Side-chain replacements in an antibody Fv directed at a Runella protein

The target is a Runella protein annotated as a viral A-type inclusion protein, and the sequence used may be a single domain of it. Its site is a methionine-rich helical surface with an adjoining loop. The binder is an antibody Fv, with residues numbered sequentially along each chain. All structures and binding outcomes described here are computer predictions, not measurements.

Target: MKIKLIVVCCVALVSSCGQDKAAVENAEKEVFAIHDEIMPQMSQLMEYKNGLSIEITKLDSLLKIKSNDSLQKRKDEALAISTTLQEADKGMMDWMHDYRGDSLKALGSEEAIKAMSAEKTKINTVREKMREGMDKAKTFLGK

Starting design: VH: EVQLVESGGGLVQPGGSLRLSCAASGYDLYPFSLHWVRQAPGKGLEWVGYNLAFRGETNYNEKFKGRFTISSDKSKNTAYLQMNSLRAEDTAVYYCSRIEYDGELAYWGQGTLVTVSS VL: DIQMTQSPSSLSASVGDRVTITCRASQAISNYLAWYQQKPGKAPKLLIYSASKLQTGVPSRFSGSGSGTDFTLTISSLQPEDFATYYCQESKTYPYTFGQGTKVEIK

The predicted pose of the binder on its target:
């Protein structure tokens, strides 16, 4: 995915009239940079979720044959990792559904920059959850 | 299950206009790029452009700049291709397609035929 | 714009043959390359993405290879249902561009 955003900057020698608008647009670009970093990783996240589901099904079958504390602990870990990945997935989708850049940019410049900083924090929380779940899934599945 | 259904094609005279629709079901269109691709009879595939609604972004093949507009309506889960100043060479089947995470066009509608003829 | 050149434009082969189709990009596109199958009157169907990854539900006789500028789609044992036109497509930069297509005919 290639993003093209035309940013018009005023020449500072005459006035700083465009710097507030450019600062808001740059703040939004920082938000999108985090999103664009993690969006391509969603394919791998879905593959890990599927792998965990397969492993849980296998462990359920084994546990029905013979009770085993070690296998139960492994199943519990797989479920916890799967939950973390699902929360990251939902967090990403919810953030995209909730994001209203046009409304935020309609605020005054100072308020818009604060709003973009808050959005950056939200998407960064999604990134951290994704990294946690992905790292754990990779180790758990022996990848 | 993801489904995309194009509609709005038909016969139009040169210089005319048409609006094509792409109705999505089984997924939410708003967070994803929705692309338009066309194919003239007996010819290959040609990318028209996309709309990424949640960011307010559009991008067009320069060939169509100024004549085609891609948009969407979140409440109807539908994308649109507005085509103006149509020419005979715009005769084609128009497909909508959803991009996936690695940039691939994984889901396609059935296409809708636009015929530009006197 | 990136130009995608497919080779050959058409070929005829027998059931069971190994078929190779190539695609060359006019500039490096890393692995941002997809392959599609299209049957007459139907929409394109994604076969391969990221140069070598097999789409869910696509038979394993299809494989993709390559990186940079030179890419290959291989059908290891051609089947009667593989009669179709095949397209490569780059997704490195806009506008996305397709190869001109390769028509595969069964003898």
């Amino acid at each position: 995915m290639k993003i093209k955003l035309i940013v018009v900057c005023c020449v500072a020698l005459v006035s700083s009239c465009g710097q507030d608008k450019a600062a808001v647009e740059n703040a939004e670009k920082e938000v999108f940079a985090i999103h664009d970093e993690i969006m391509p990783q969603m394919s791998q996240l879905m593959e890990y979720k599927n792998g965990l589901s397969i492993e849980i099904t296998k462990l359920d079958s084994l546990l029905k044959i013979k009770s085993n504390d070690s296998l139960q602990k492994r199943k519990d870990e797989a479920l916890a990792i799967s939950t973390t990945l699902q929360e990251a997935d939902k967090g990403m989708m919810d953030w995209m559904h909730d994001y209203r850049g046009d409304s935020l940019k309609a605020l005054g410049s100072e308020e818009a920059i604060k709003a973009m900083s808050a959005e950056k924090t939200k998407i960064n929380t999604v990134r951290e959850k994704m990294r946690e779940g992905m790292d754990k899934a990779k180790t758990f599945l022996g990848k | 299950e993801v489904q995309l259904v194009e509609s709005g094609g038909g016969l139009v005279q040169p210089g005319g206009s048409l609006r094509l629709s792409c109705a999505a079901s089984g997924y939410d269109l708003y967070p994803f790029s929705l692309h338009w691709v066309r194919q003239a009879p007996g010819k290959g595939l040609e990318w028209v452009g996309y709309n990424l609604a949640f960011r307010g972004e559009t991008n067009y093949n320069e060939k169509f700049k100024g004549r085609f507009t891609i948009s969407s309506d979140k409440s109807k889960n539908t994308a649109y291709l507005q085509m103006n100043s149509l020419r005979a060479e715009d005769t084609a089947v128009y497909y909508c397609s959803r991009i996936e995470y690695d940039g691939e066009l994984a889901y396609w509608g059935q296409g809708t035929l636009v015929t530009v003829s006197s | 714009d990136i130009q995608m050149t497919q080779s050959p434009s058409s070929l005829s082969a027998s059931v069971g043959d190994r078929v190779t189709i190539t695609c060359r990009a006019s500039q490096a596109i890393s692995n941002y390359l997809a392959w599609y199958q299209q049957k007459p009157g139907k929409a394109p169907k994604l076969l391969i993405y990221s140069a070598s990854k097999l789409q869910t539900g696509v038979p394993s006789r299809f494989s993709g290879s390559g990186s940079g500028t030179d890419f290959t789609l291989t059908i290891s044992s051609l089947q009667p249902e593989d009669f179709a036109t095949y397209y490569c497509q780059e997704s490195k930069t806009y506008p996305y561009t397709f190869g001109q297509g390769t028509k595969v005919e069964i003898k």

On the target, F32, H35, D36, M39, P40, M42, S43, M46, M93, W95, M96 and H97 lie in helices, and Y99 and R100 lie in the loop. In the starting design, heavy-chain CDR-H1 meets the region from target M93 to R100, and CDR-H3 covers target M39, M42 and S43. In CDR-H2, heavy-chain F54 rests against target H35, W95, M96 and Y99, while heavy-chain R55 meets target F32 and D36. Each step modifies the working design, meaning the best so far, and is compared with it.

Step 1. Carrying heavy-chain L52→V, Y101→F and D102→S, the binder is predicted to bind the target far less readily. In the working design, heavy-chain L52 in CDR-H2 has no stable target contact. In CDR-H3, Y101 lies against target M39, M42 and S43, and D102 grazes target P40 and S43. The variant cannot be placed reliably, so its contacts are unknown. It loses a leucine carbon, a tyrosine hydroxyl and a negative charge at once, and their effects cannot be separated. The starting design stays.

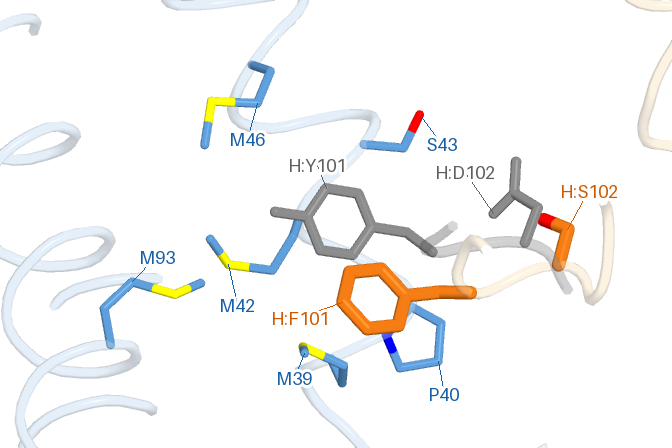
Heavy-chain Y101→F and D102→S, overlaid on the earlier pose near target M39, P40, M42 and S43, with old side chains gray, new ones orange and target residues blue. Only one of the repeated predictions is pictured each time, with dashes for its possible hydrogen bonds; the discussion ignores those that don't recur across predictions.

Step 2. With heavy-chain R55→D, the predicted affinity for the target falls sharply. This CDR-H2 arginine lies against target F32 and forms a salt bridge with target D36, and the aspartate variant has no dependable binding position. A short acidic side chain probably cannot cover the ring and would bring negative charge toward D36. Arginine is retained.

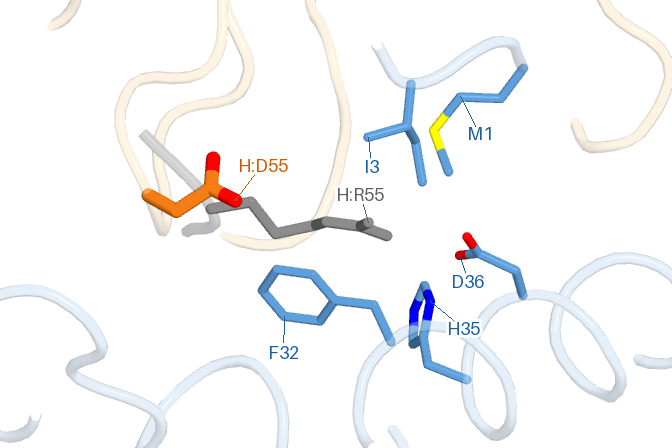
Heavy-chain R55→D, overlaid on the earlier pose near target F32, H35 and D36.

Step 3. Heavy-chain L52→A greatly weakens predicted binding. The leucine has no persistent contact with the target, yet shortening it leaves the model unable to settle on a complex. Direct contacts do not explain this. Leucine may support the shape of CDR-H2, which would also fit the result with valine in step 1. The replacement is dropped.

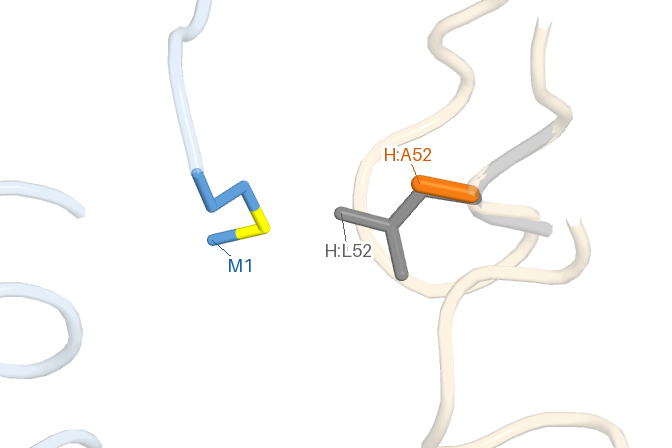
Heavy-chain L52→A, overlaid on the earlier pose, with target M1 drawn.

Step 4. For heavy-chain Y101→W and D102→E together, modelled binding to the target gets better. Tryptophan keeps the tyrosine's contacts with target M39, M42 and S43 and extends to target M93 and M96. Where aspartate only brushed target P40 and S43, glutamate lies against both and hydrogen-bonds to S43. A broad aromatic ring plausibly suits the flexible, nonpolar methionines, and the longer acid appears to reach the serine more easily. Neither replacement is tested alone, and both enter the working design.

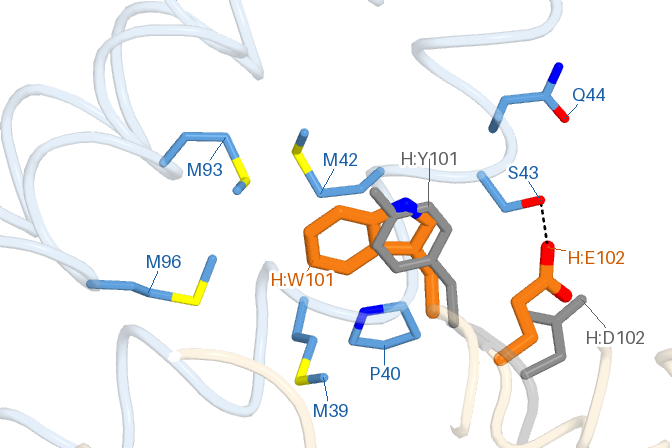
Heavy-chain Y101→W and D102→E with target M39, P40, M42, S43, M93 and M96.

Step 5. The heavy-chain P31→V variant should, by prediction, bind the target more tightly than the working design. At this CDR-H1 position, valine touches target M96 and H97 just as proline did. Elsewhere, heavy-chain W101 loses contact with target M93 and M96, and heavy-chain E102 with target P40, so the contacts do not account for the gain. Valine may help by keeping a compact nonpolar side chain while freeing the backbone from the proline ring. It is carried forward.

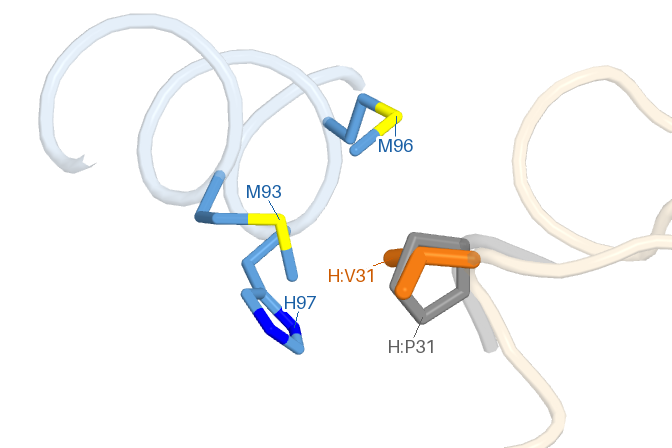
Heavy-chain P31→V with target M93, M96 and H97.

Step 6. Carrying heavy-chain Y30→R and E102→D, the binder is expected to bind the target much less readily. The CDR-H1 tyrosine rests on target H97 and hydrogen-bonds to target R100 and the backbone of target Y99. Arginine keeps the backbone bond but gives up the H97 contact and the bond to R100, instead lying against R100 with like charges close together. At heavy-chain 102, aspartate still hydrogen-bonds to target S43 but no longer sits snugly against it. Repulsion and looser contact could both contribute, and neither replacement is kept.

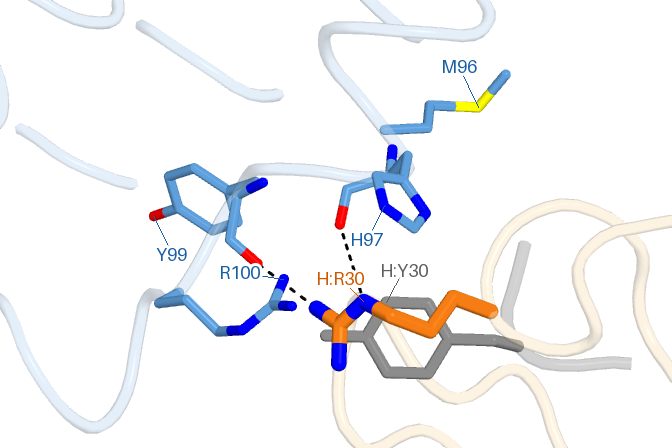
Heavy-chain Y30→R with target M96, H97, Y99 and R100.

Step 7. With heavy-chain R55→Y and W101→R and light-chain Y49→N, the computed affinity drops steeply. No reliable arrangement emerges for the variant. Tyrosine cannot reproduce the salt bridge from heavy-chain R55 to target D36, and arginine at heavy-chain 101 would put a charge where tryptophan covers target M39, M42 and S43. Light-chain Y49, a framework residue, only skims target S43 and E47. Either heavy-chain replacement could plausibly cause the loss, but none of the three is isolated. The working design is unchanged.

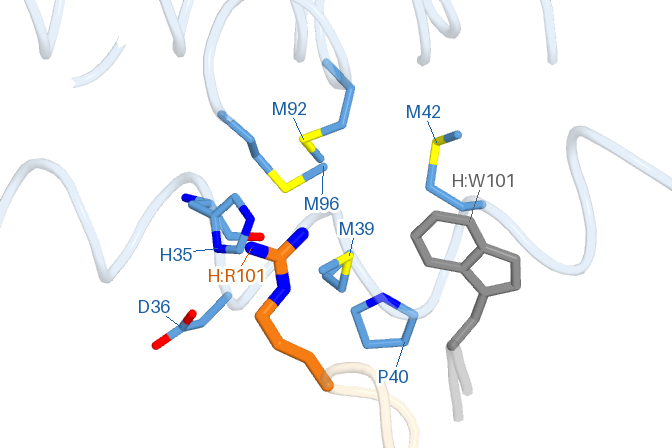
Heavy-chain W101→R, overlaid on the earlier pose near target M39, P40, M42 and M96.

Step 8. Heavy-chain R55→Q strongly weakens modelled binding. The arginine's contacts with target F32 and D36 give way to an uncertain placement of the whole binder. Glutamine is polar and fairly long but neutral, so the loss in step 2 is unlikely to reflect acid repulsion alone. The position appears to need the positive charge of arginine, its reach, or both, and arginine stays.

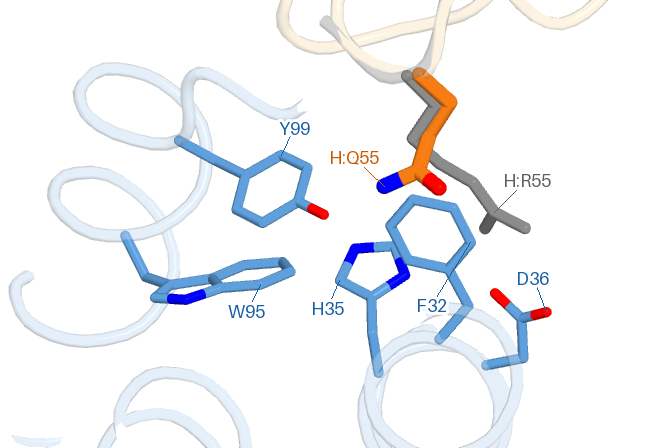
Heavy-chain R55→Q, overlaid on the earlier pose near target F32, H35 and D36.

Step 9. For heavy-chain V31→R, predicted binding gets much worse. Valine sits against target M96 and H97, whereas the arginine variant yields no trustworthy complex. A long, charged side chain probably fits poorly in a spot that accommodates compact, nonpolar proline and valine. Valine is retained.

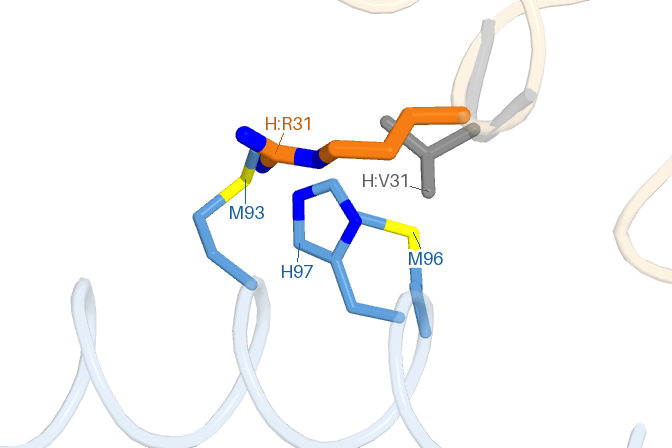
Heavy-chain V31→R, overlaid on the earlier pose near target M93, M96 and H97.

Step 10. The variant with heavy-chain Y30→F and E102→L and light-chain Y49→L is expected to bind far less tightly than the working design. Lacking the tyrosine hydroxyl, heavy-chain F30 makes no hydrogen bonds to target Y99 or R100 and only grazes target M96 and H97. Heavy-chain L102 trades the hydrogen bond and contact with target S43 for contact with target P40. Light-chain L49 loses the tyrosine's faint touch on the target, while heavy-chain W101 regains target M93. The new nonpolar contacts seem not to offset the lost polar ones, though no single replacement can be blamed. All three are discarded.

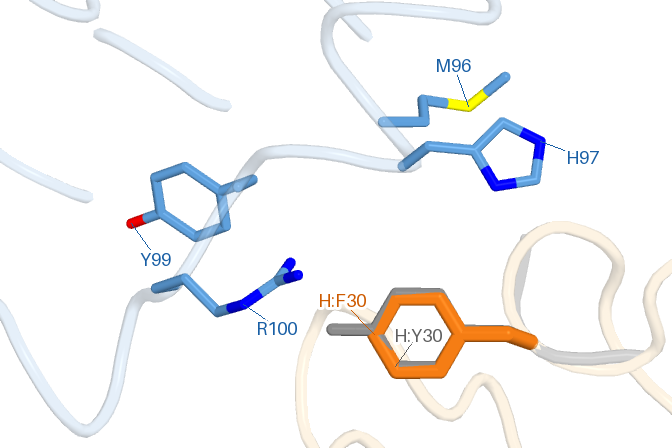
Heavy-chain Y30→F with target M96, H97, Y99 and R100.

Step 11. Carrying heavy-chain V31→P and E102→D, the binder is predicted to bind the target far less readily. Both replacements restore starting residues. Proline meets target M96 and H97 as valine does, aspartate keeps the hydrogen bond to target S43 with less surrounding contact, and heavy-chain W101 again reaches target M93. These modest shifts hardly explain so large a loss. Its direction agrees with the advantage of valine in step 5, while the share due to aspartate is unknown. Valine and glutamate remain.

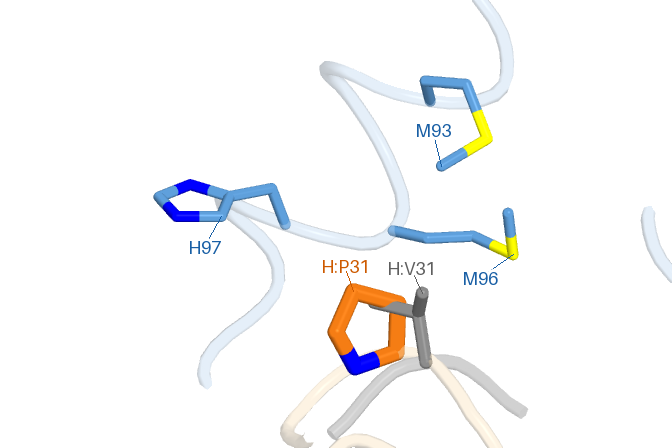
Heavy-chain V31→P with target M93, M96 and H97.

Step 12. With heavy-chain D28→N and R55→T, the modelled affinity falls sharply. In the working design, D28 in CDR-H1 touches and hydrogen-bonds to target H97, and R55 engages target F32 and D36. The variant's position on the target is unresolved. Short, neutral threonine cannot form the salt bridge, which may be explanation enough given steps 2 and 8, so little can be inferred about the asparagine. Neither replacement is adopted.

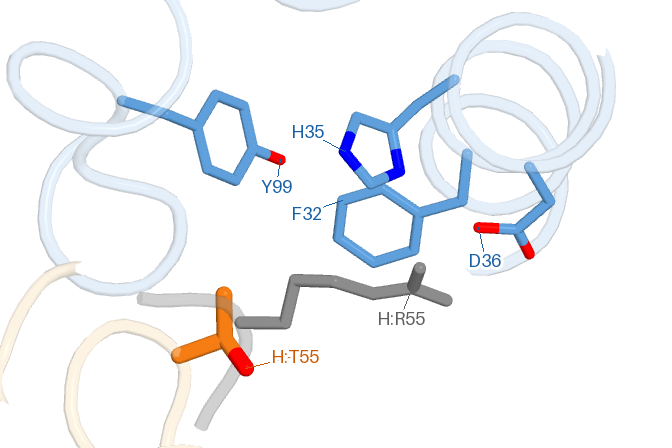
Heavy-chain R55→T, overlaid on the earlier pose near target F32, H35 and D36.

Step 13. Heavy-chain V31→N and F32→L together greatly weaken predicted binding. Before the change, V31 lies against target M96 and H97, and heavy-chain F32 lightly touches target M93. Afterward, no binding mode is well defined. Asparagine would place a polar amide beside a methionine, and leucine removes an aromatic ring that may help organize CDR-H1. Either could matter, and the working design stands.

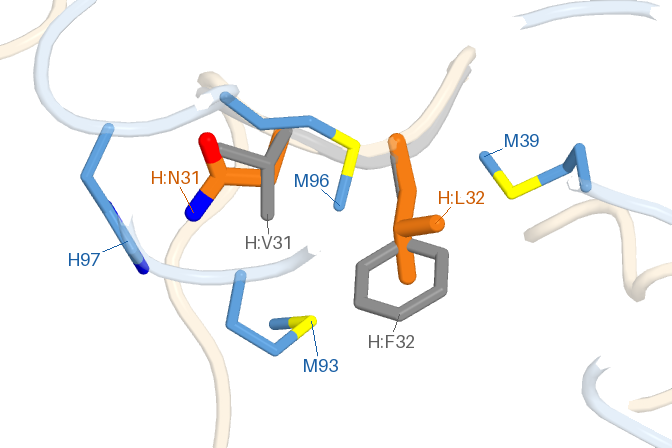
Heavy-chain V31→N and F32→L, overlaid on the earlier pose near target M39, M93, M96 and H97.

Step 14. For heavy-chain I99→T, computed binding to the target gets better. Neither side chain at this CDR-H3 position holds a contact with the target. Other heavy-chain residues gain contacts, however: F32 with target M39, W101 with target M46, and E102 with target P40. The effect therefore appears indirect, perhaps because the smaller, still β-branched threonine lets the loops settle closer to the helix. Threonine joins the working design.

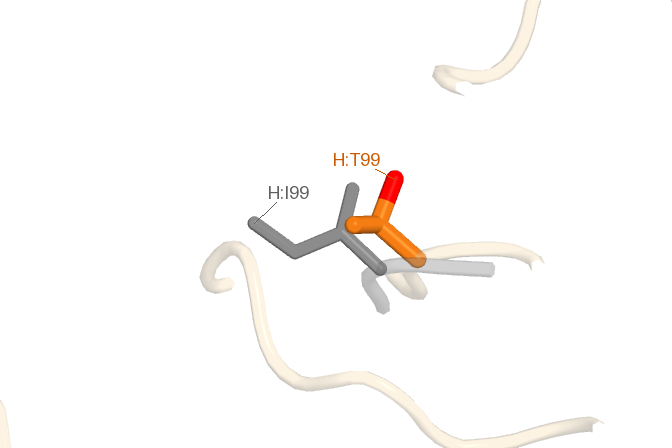
Heavy-chain I99→T, with no target residue close enough to be drawn.

Step 15. The heavy-chain Y30→D variant is predicted to bind much less tightly than the working design. Tyrosine lies against target H97 and R100 and hydrogen-bonds to R100 and the backbone of target Y99. Aspartate might seem a natural partner for R100, but the variant cannot be positioned with any certainty. It may be too short to pair with the arginine, and its charge may be unwelcome near heavy-chain D28. The replacement is dropped.

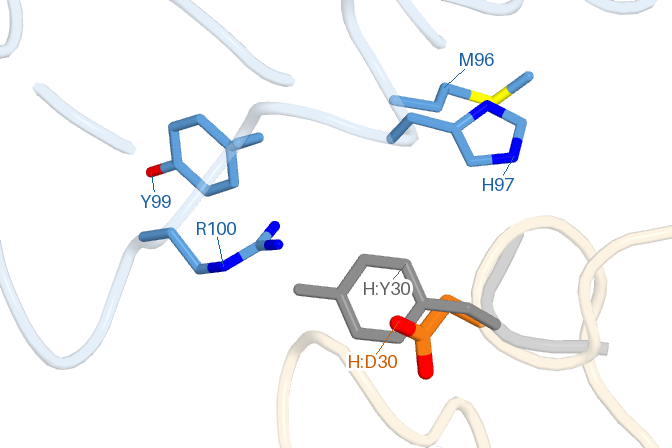
Heavy-chain Y30→D, overlaid on the earlier pose near target H97, Y99 and R100.

Step 16. Carrying heavy-chain Y30→S and W101→Y and light-chain Y96→F, the binder is expected to bind the target more readily. Heavy-chain S30 gives up all the tyrosine's contacts with target H97, Y99 and R100. Heavy-chain Y101 keeps target M39, M42 and M46 but loses S43. Light-chain 96, in CDR-L3, has no stable target contact before or after. The contacts do not explain the gain, and no replacement can be credited alone. In this combination, at least, the hydrogen bonds of heavy-chain Y30 are dispensable, so their removal may not fully explain steps 10 and 15. All three replacements are carried forward.

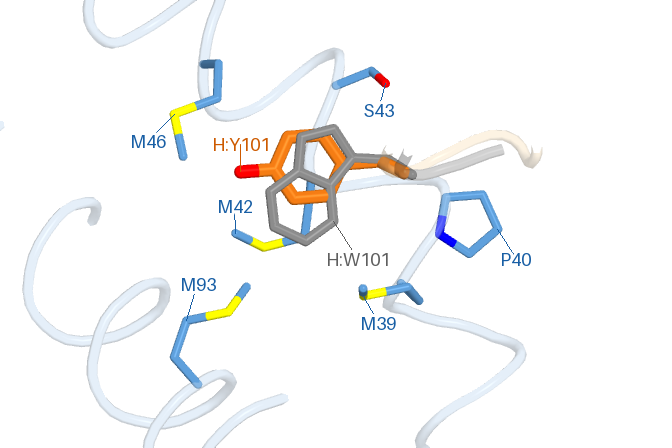
Heavy-chain W101→Y with target M39, M42, S43 and M46.

Step 17. With heavy-chain V31→M and R55→Y, the predicted affinity drops steeply. In the working design, V31 touches target M96, and R55 still covers target F32 and pairs with target D36. The variant finds no reliable placement. Methionine is nonpolar but may be too long, while tyrosine again removes the salt bridge, so the cost of methionine itself is unknown. Neither is kept.

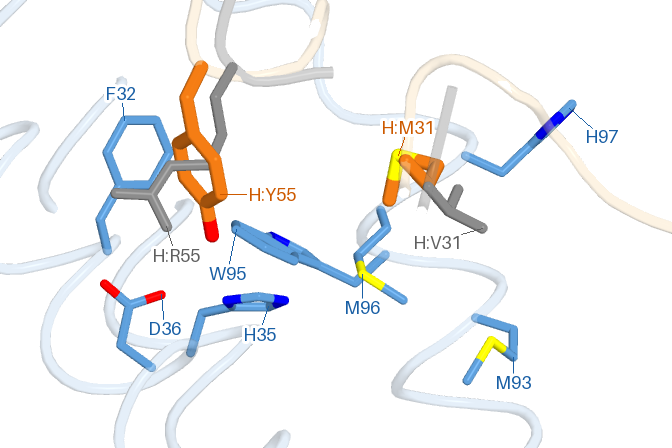
Heavy-chain R55→Y and V31→M, overlaid on the earlier pose near target F32, D36, M96 and H97.

The best design is the one from step 16. It differs from the start by heavy-chain Y30→S, P31→V, I99→T and D102→E and light-chain Y96→F. It is predicted to bind far better than the starting design, and its interface is modelled with confidence.

Final design: VH: EVQLVESGGGLVQPGGSLRLSCAASGYDLSVFSLHWVRQAPGKGLEWVGYNLAFRGETNYNEKFKGRFTISSDKSKNTAYLQMNSLRAEDTAVYYCSRTEYEGELAYWGQGTLVTVSS VL: DIQMTQSPSSLSASVGDRVTITCRASQAISNYLAWYQQKPGKAPKLLIYSASKLQTGVPSRFSGSGSGTDFTLTISSLQPEDFATYYCQESKTYPFTFGQGTKVEIK

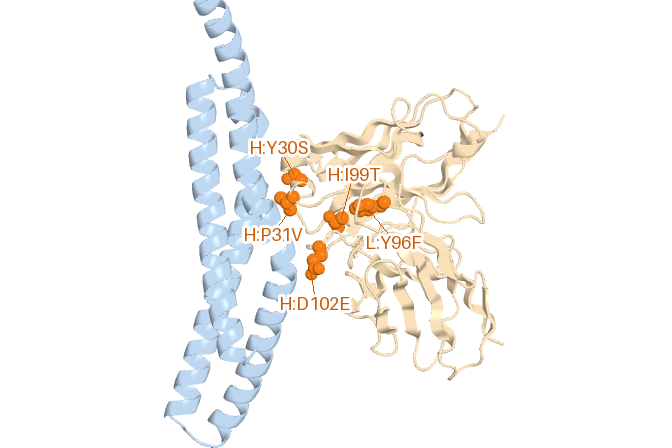
The whole final complex, with the target pale blue, the binder pale orange and side chains that differ from the start as orange spheres.

Against this target, the predictions favor nonpolar cover for the methionines, flanked by specific polar contacts from the heavy chain. The clearest preference is for heavy-chain R55 against target F32 and D36, since every variant lacking it fares far worse. Heavy-chain 101 suits tyrosine or tryptophan over target M39, M42 and M46, and heavy-chain 31 suits compact valine against target M96. Glutamate is favored at heavy-chain 102 beside target P40 and S43, although it is only tested in combinations. The final interface also uses heavy-chain F54 against target H35, W95, M96 and Y99, heavy-chain F32 against target M39 and M93, and hydrogen bonds from heavy-chain D28 to target H97 and from framework heavy-chain K74 to its backbone. None of these four is varied alone, and K74 remains close to the like charge of target R100.

Among residues without steady target contact, the predictions favor leucine at heavy-chain 52 and threonine at heavy-chain 99, and they accept small, neutral serine at heavy-chain 30 in the final combination. They argue against shortening heavy-chain L52, placing a charged side chain at heavy-chain 30 or 31, and giving up the salt bridge to target D36.